# Side chains at the interface of a minibinder

The target is a UbiC transcription regulator-associated domain protein from Bifidobacterium.

Target sequence: MDTKVLDNAVVRNAKAAQRLGLPDDADLVRLERLRYVDDKLKQHVITFLSAARFPKVVDQDFSHQSLYDFLEHNYAVRLVENDAAVRVHALDTRMAWYFGVPDGTQVLEMDSTVIDAFGSTIAFGTTLHAPGSGEITFIVRAQKDSSAA

Starting binder sequence: LKDNDGIEYEVETEGDELKIRQRRTDPSVPFFPDDIDDPSKASRINLPDYPPGIYAVVIKIDGNKPAVDIYEI

A model of the two together, with the target as the first chain:
Amino acid sequence: MDTKVLDNAVVRNAKAAQRLGLPDDADLVRLERLRYVDDKLKQHVITFLSAARFPKVVDQDFSHQSLYDFLEHNYAVRLVENDAAVRVHALDTRMAWYFGVPDGTQVLEMDSTVIDAFGSTIAFGTTLHAPGSGEITFIVRAQKDSSAA
Amino acid sequence: LKDNDGIEYEVETEGDELKIRQRRTDPSVPFFPDDIDDPSKASRINLPDYPPGIYAVVIKIDGNKPAVDIYEI
């Protein structure tokens, strides 16, 4: 999977700050990425995190490294949970252009809240998934209840 | 015996949204929340009506709402 970084900058965003448990005027890193599989755009990802807590992030190039792996290796952070909500979202003109579809095309949008081992919210993100079959797919193993085994 | 696949999933419908919780149970397994659809990873889910096996959980648009289909692979 290939990544193109569209923007990595310090911004203010009251909604994102609230999701991170920060004051409305906190400085946030906003990382905007496009993610491709076999040269087809699959995801548009925006991620917010505290600029004060993670000051190195704005200076990094995430086209070839994982943000979350970088956080765990460069900060005292152990990520343990993602609380996500999936909903249907109608694309605006900019996003429809990136995905090569008509304005207003419906896609799956996933909001994610990433939580560390101390219960702190580390990151809040929004992912738009390309339209098509298998829009969000993950592999799971069903196993017997341990008491029944 | 506890499942040791390293990431557990819970999936629940709530109104017009589908809620997903990923929990990391093995710290040696990488945790990439924005790579949820990596087919090389398998996780335990509570599927009491499903026989033991490996399944694909597919989230699609059905009308104006997300819907979940589950397929054995």

All structures and binding outcomes here are computed predictions, not laboratory measurements.

## Strand edges and loops

The first variant changes the binder's glutamate 17 to leucine and lysine 65 to methionine. The modeled complex suggests that this loosens binding. Leu17 still touches the target's Arg87 but cannot form glutamate's salt bridge, a plausible cost. Binder position 65 only grazes target Val88 either way. The starting design remains the current lead.

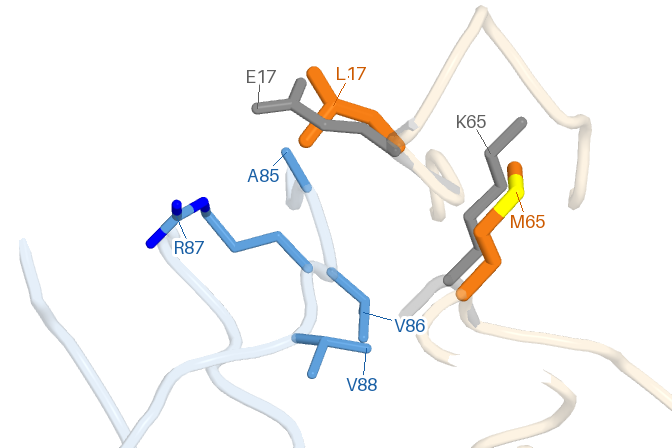
Glutamate 17 to leucine and lysine 65 to methionine near target Arg87 and Val88, with old side chains gray, new ones orange and target residues blue. Each close-up shows one of several predicted models, with close polar atoms joined by dashes; the text counts only contacts that most of the models share.

Replacing leucine 1 with histidine and proline 52 with arginine is neither a gain nor a loss in predicted binding. Binder position 1 has no stable partner, and position 52 only brushes target Ala142 and Lys144, before and after. Neither replacement is kept.

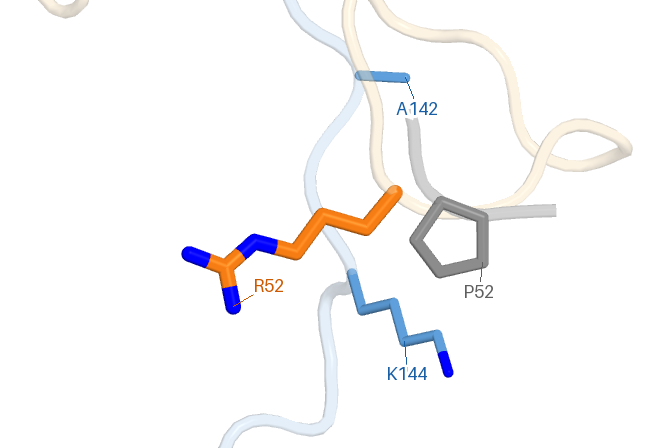
Proline 52 to arginine, beside target Ala142 and Lys144.

Changing aspartate 37 to histidine and aspartate 38 to tyrosine is predicted to leave binding about the same. His37 gives up faint contacts with target Gln43 and Thr137, while Tyr38 settles against target Phe138. An added aromatic contact need not bring a net gain, and the current lead stands.

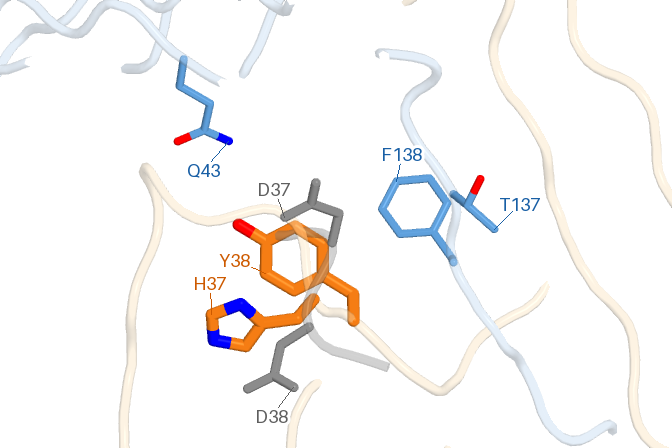
Aspartate 37 to histidine and aspartate 38 to tyrosine, with target Gln43, Thr137 and Phe138.

The model suggests that aspartate 5 to glutamate with serine 43 to tryptophan makes little difference to binding, so neither is kept. Binder Glu5 stays peripheral. Trp43 hydrogen-bonds to target Ile139 as well as Arg141, but through its backbone, which requires no large ring.

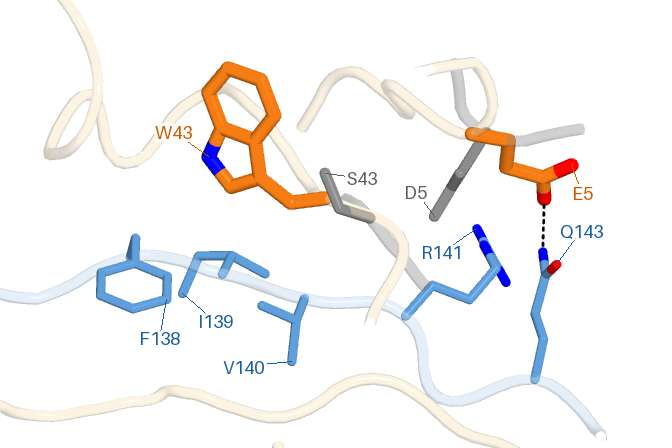
Serine 43 to tryptophan and aspartate 5 to glutamate, with target Ile139, Arg141 and Gln143.

In predicted binding, glutamate 17 to aspartate with phenylalanine 32 to glutamine is an improvement. Where Phe32 rests against target Ser66, Gln32 hydrogen-bonds to both Ser66 and Asp69, so an amide seems to suit this polar patch. Binder Asp17 keeps its charge but has no stable contact in this model, although its salt bridge to target Arg87 appears in later ones. Both replacements enter the current lead.

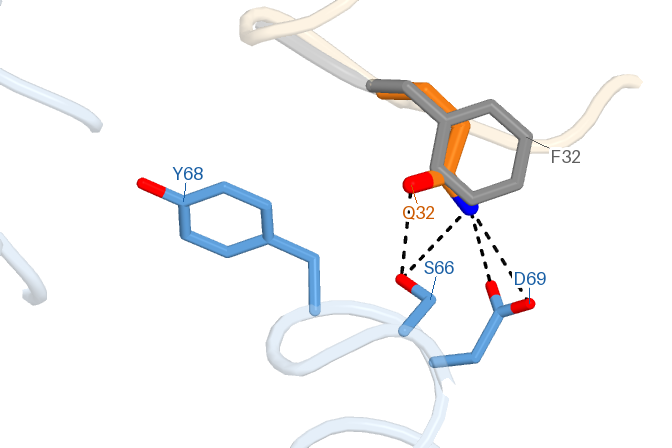
Phenylalanine 32 to glutamine, with target Ser66, Tyr68 and Asp69.

Proline 33 to valine with lysine 60 to arginine is predicted to weaken binding greatly, and both are dropped. Val33 retains proline's contacts with target Tyr68 and Asn82, but binder Gln32 loses its bond to target Ser66. Proline restricts the backbone and may hold this loop in shape. Arg60 makes only glancing target contacts, though its effect cannot be separated.

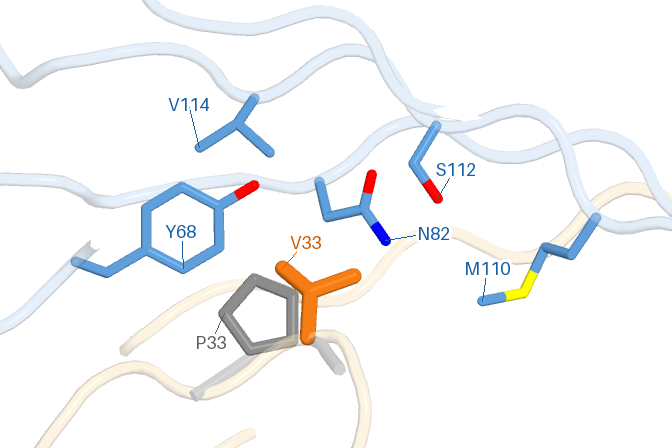
Proline 33 to valine, with target Tyr68, Asn82 and Val114.

Modeling suggests that serine 43 to glycine with isoleucine 54 to leucine tightens binding, and both join the current lead. Gly43 keeps the backbone bonds to target Ile139 and Arg141, and Leu54 lies against Arg141 as isoleucine does. Hydrophobic contacts elsewhere are both gained and lost, leaving no clear explanation.

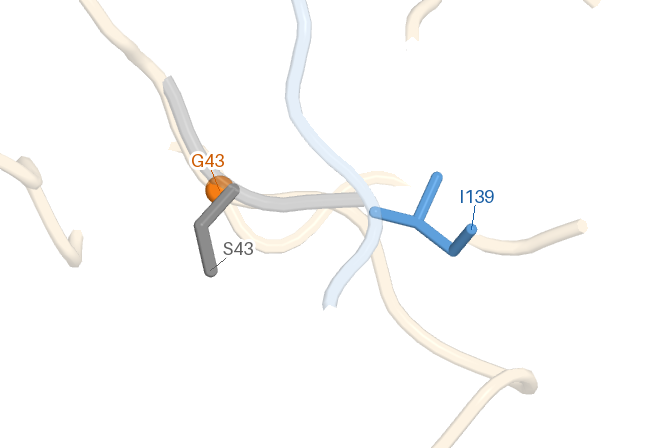
Serine 43 to glycine, beside target Ile139.

## The fourth strand and the proline loop

For predicted binding, proline 52 to isoleucine with tyrosine 55 to isoleucine is a large step backward. Ile52 gains target Gln143 and Lys144, but Ile55 leans on target Val140 in place of Ala142. Binder Ile45 and Leu47 lose Ala142 too, suggesting that the tyrosine ring organizes this cluster. The current lead stands.

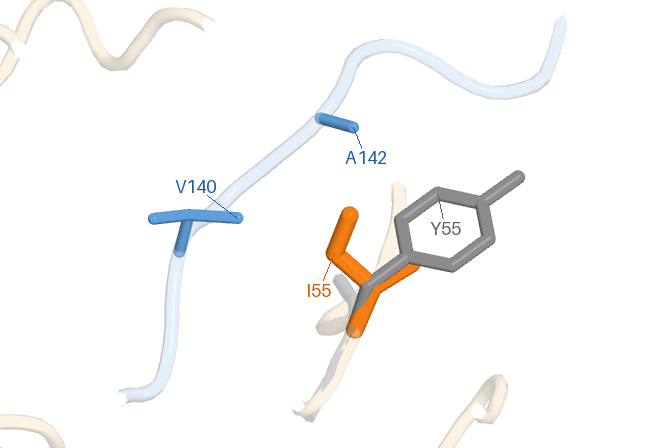
Tyrosine 55 to isoleucine, with target Val140 and Ala142.

Alanine 42 to glycine with valine 57 to threonine is predicted to weaken binding and is set aside. Without a methyl group, Gly42 scarcely reaches target Ile139. Thr57 preserves valine's backbone bond and packing with target Phe138, but brings a hydroxyl into nonpolar surroundings. Either change could be costly.

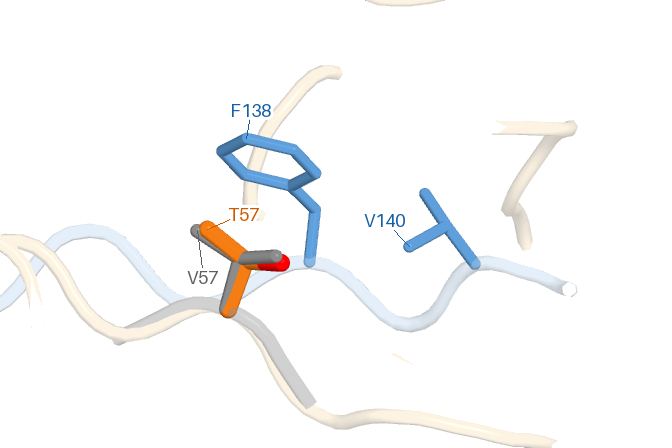
Valine 57 to threonine, with target Phe138 and Val140.

The modeled complex suggests that proline 33 to isoleucine with lysine 65 to glutamine loosens binding, so neither is kept. Gln65 remains marginal at target Val88, and Ile33 still meets target Tyr68 and Asn82. However, binder Gln32 loses its bonds to target Ser66 and Asp69, again suggesting that proline positions its neighbor.

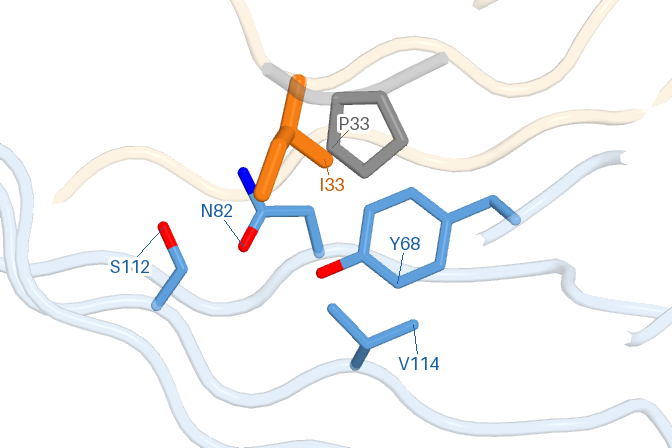
Proline 33 to isoleucine, with target Tyr68, Asn82 and Val114.

In computed binding, valine 58 to serine with isoleucine 59 to tryptophan falls behind the current lead. Ser58 trades packing on target Thr137 for a hydrogen bond. Trp59 keeps target Ile136 and Phe138 but exchanges Leu108 for Val86. The bulky ring may fit less well, or the new bond may not repay the lost packing.

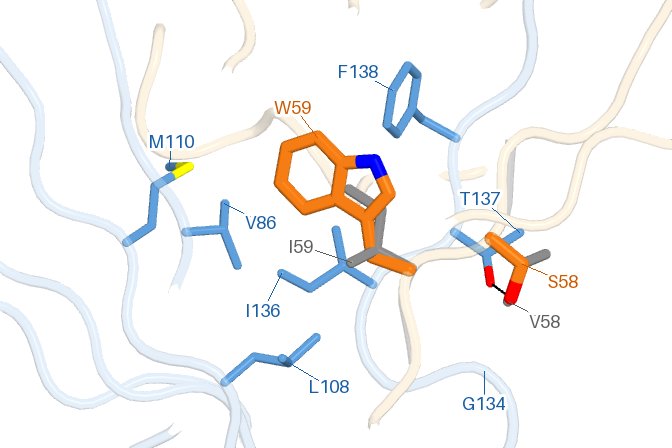
Isoleucine 59 to tryptophan and valine 58 to serine, with target Val86, Leu108, Ile136, Thr137 and Phe138.

Leucine 54 to methionine with isoleucine 61 to tyrosine is predicted to weaken binding, leaving the current lead in place. Met54 adds contact with target Val140. Tyr61 hydrogen-bonds to target Gln106 but loses Val107, Leu108 and Glu135. A branched aliphatic side chain may fill this site better than a long, flat ring.

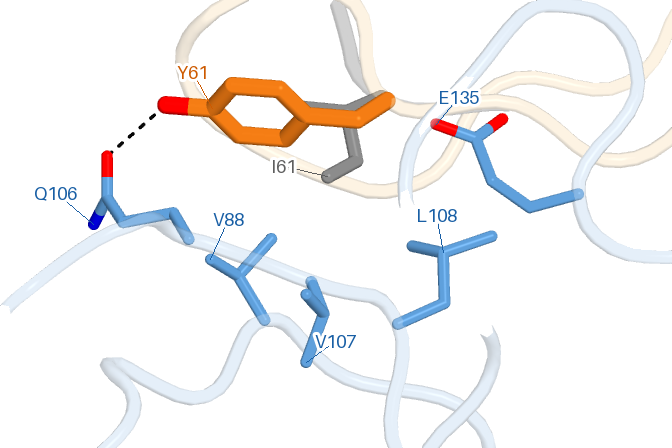
Isoleucine 61 to tyrosine, with target Val88, Gln106, Val107 and Leu108.

## The second strand and the contact loops

The model suggests that leucine 1 to isoleucine with leucine 18 to valine tightens binding, and both pass into the current lead. Ile1 rests against target Ile139, which leucine only skims. Val18 keeps the backbone bond to target Val86, and valine's preference for strands may steady that pairing. Neither replacement can take sole credit.

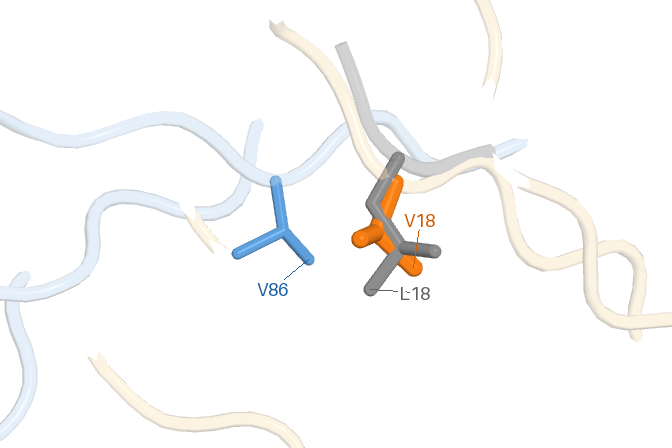
Leucine 18 to valine, beside target Val86.

In predicted binding, valine 18 to glutamate with aspartate 37 to valine is a major setback, and both are dropped. Glu18 retains the backbone bond to target Val86, while Val37 loses a hydrogen bond to target Gln43. Since an earlier variant tolerates histidine at binder position 37, the charge at the otherwise hydrophobic position 18 may be the greater problem.

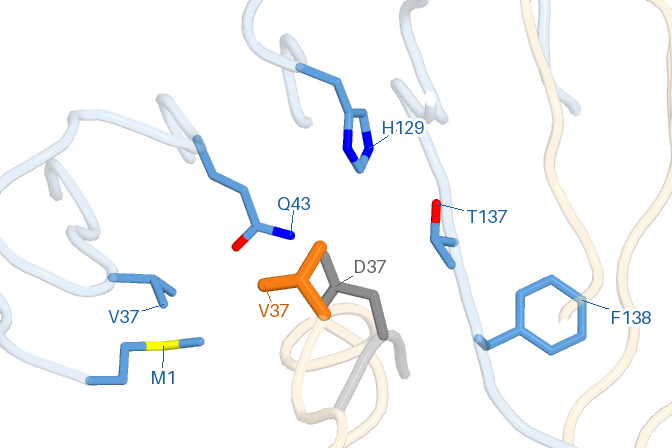
Aspartate 37 to valine, with target Met1, Gln43 and Thr137.

Isoleucine 20 to lysine with alanine 42 to leucine is predicted to weaken binding sharply, so the current lead stands. Beforehand, Ile20 touches target Phe138, and Ala42 touches target Ile139 and Val140. The model cannot place the variant reliably, so its contacts are unknown. A buried charge and crowding are possible causes.

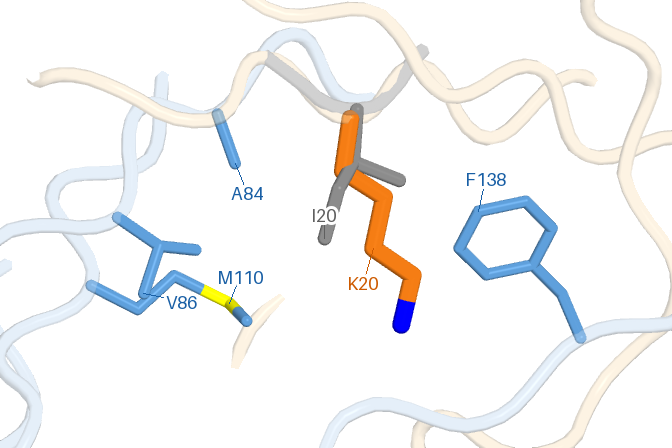
Isoleucine 20 to lysine, with target Ala84, Val86, Met110 and Phe138.

Modeling suggests that arginine 24 to serine with proline 33 to aspartate loosens binding, and neither is kept. Ser24 loses the salt bridge to target Glu72 and the bond to target Leu79's backbone. Asp33 gains salt bridges to target Arg33 and Arg35, but binder Asp34 and Asp35 lose bonds to Arg35, and binder Gln32 loses target Asp69. The new charge may compete with its neighbors in a loop unsettled by proline's removal.

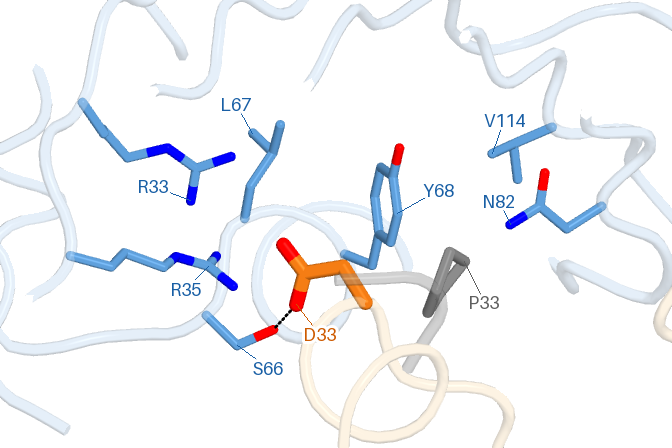
Proline 33 to aspartate, with target Arg33, Arg35, Ser66 and Tyr68.

## The whole interface

The best design carries Ile1, Asp17, Val18, Gln32, Gly43 and Leu54, and is predicted to bind far better than the start.

Final binder sequence: IKDNDGIEYEVETEGDDVKIRQRRTDPSVPFQPDDIDDPSKAGRINLPDYPPGLYAVVIKIDGNKPAVDIYEI

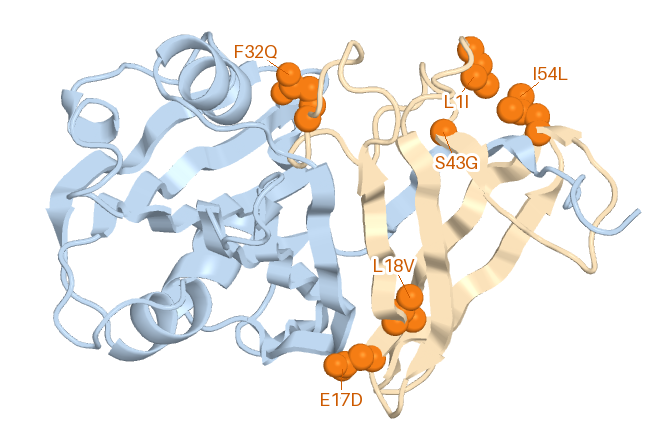
The final complex, with the target pale blue, the binder pale orange and side chains that differ from the start as orange spheres.

The predictions favor a binder that pairs backbone to backbone with two target stretches, Val80 to Val86 and Ile136 to Ala142. Because replacements come in pairs, preferences at single positions are inferences.

On the binder, the models favor aliphatic side chains at 18, 20, 57, 58, 59 and 61, alanine at 42, and tyrosine at 55 beside target Ala142. At the polar patch they favor glutamine at 32 for target Ser66 and Asp69, supported by proline at 33. The best design also keeps complementary charges: binder Asp17 meets target Arg87, binder Arg21 meets target Glu81 and Asp83, binder Arg24 meets target Glu72, and binder Asp34 and Asp35 meet target Arg33 and Arg35.

The predictions argue against removing the binder's Pro33, putting charged or polar groups at its hydrophobic strand positions, and placing large rings at 59 or 61, even where doing so adds a hydrogen bond or salt bridge.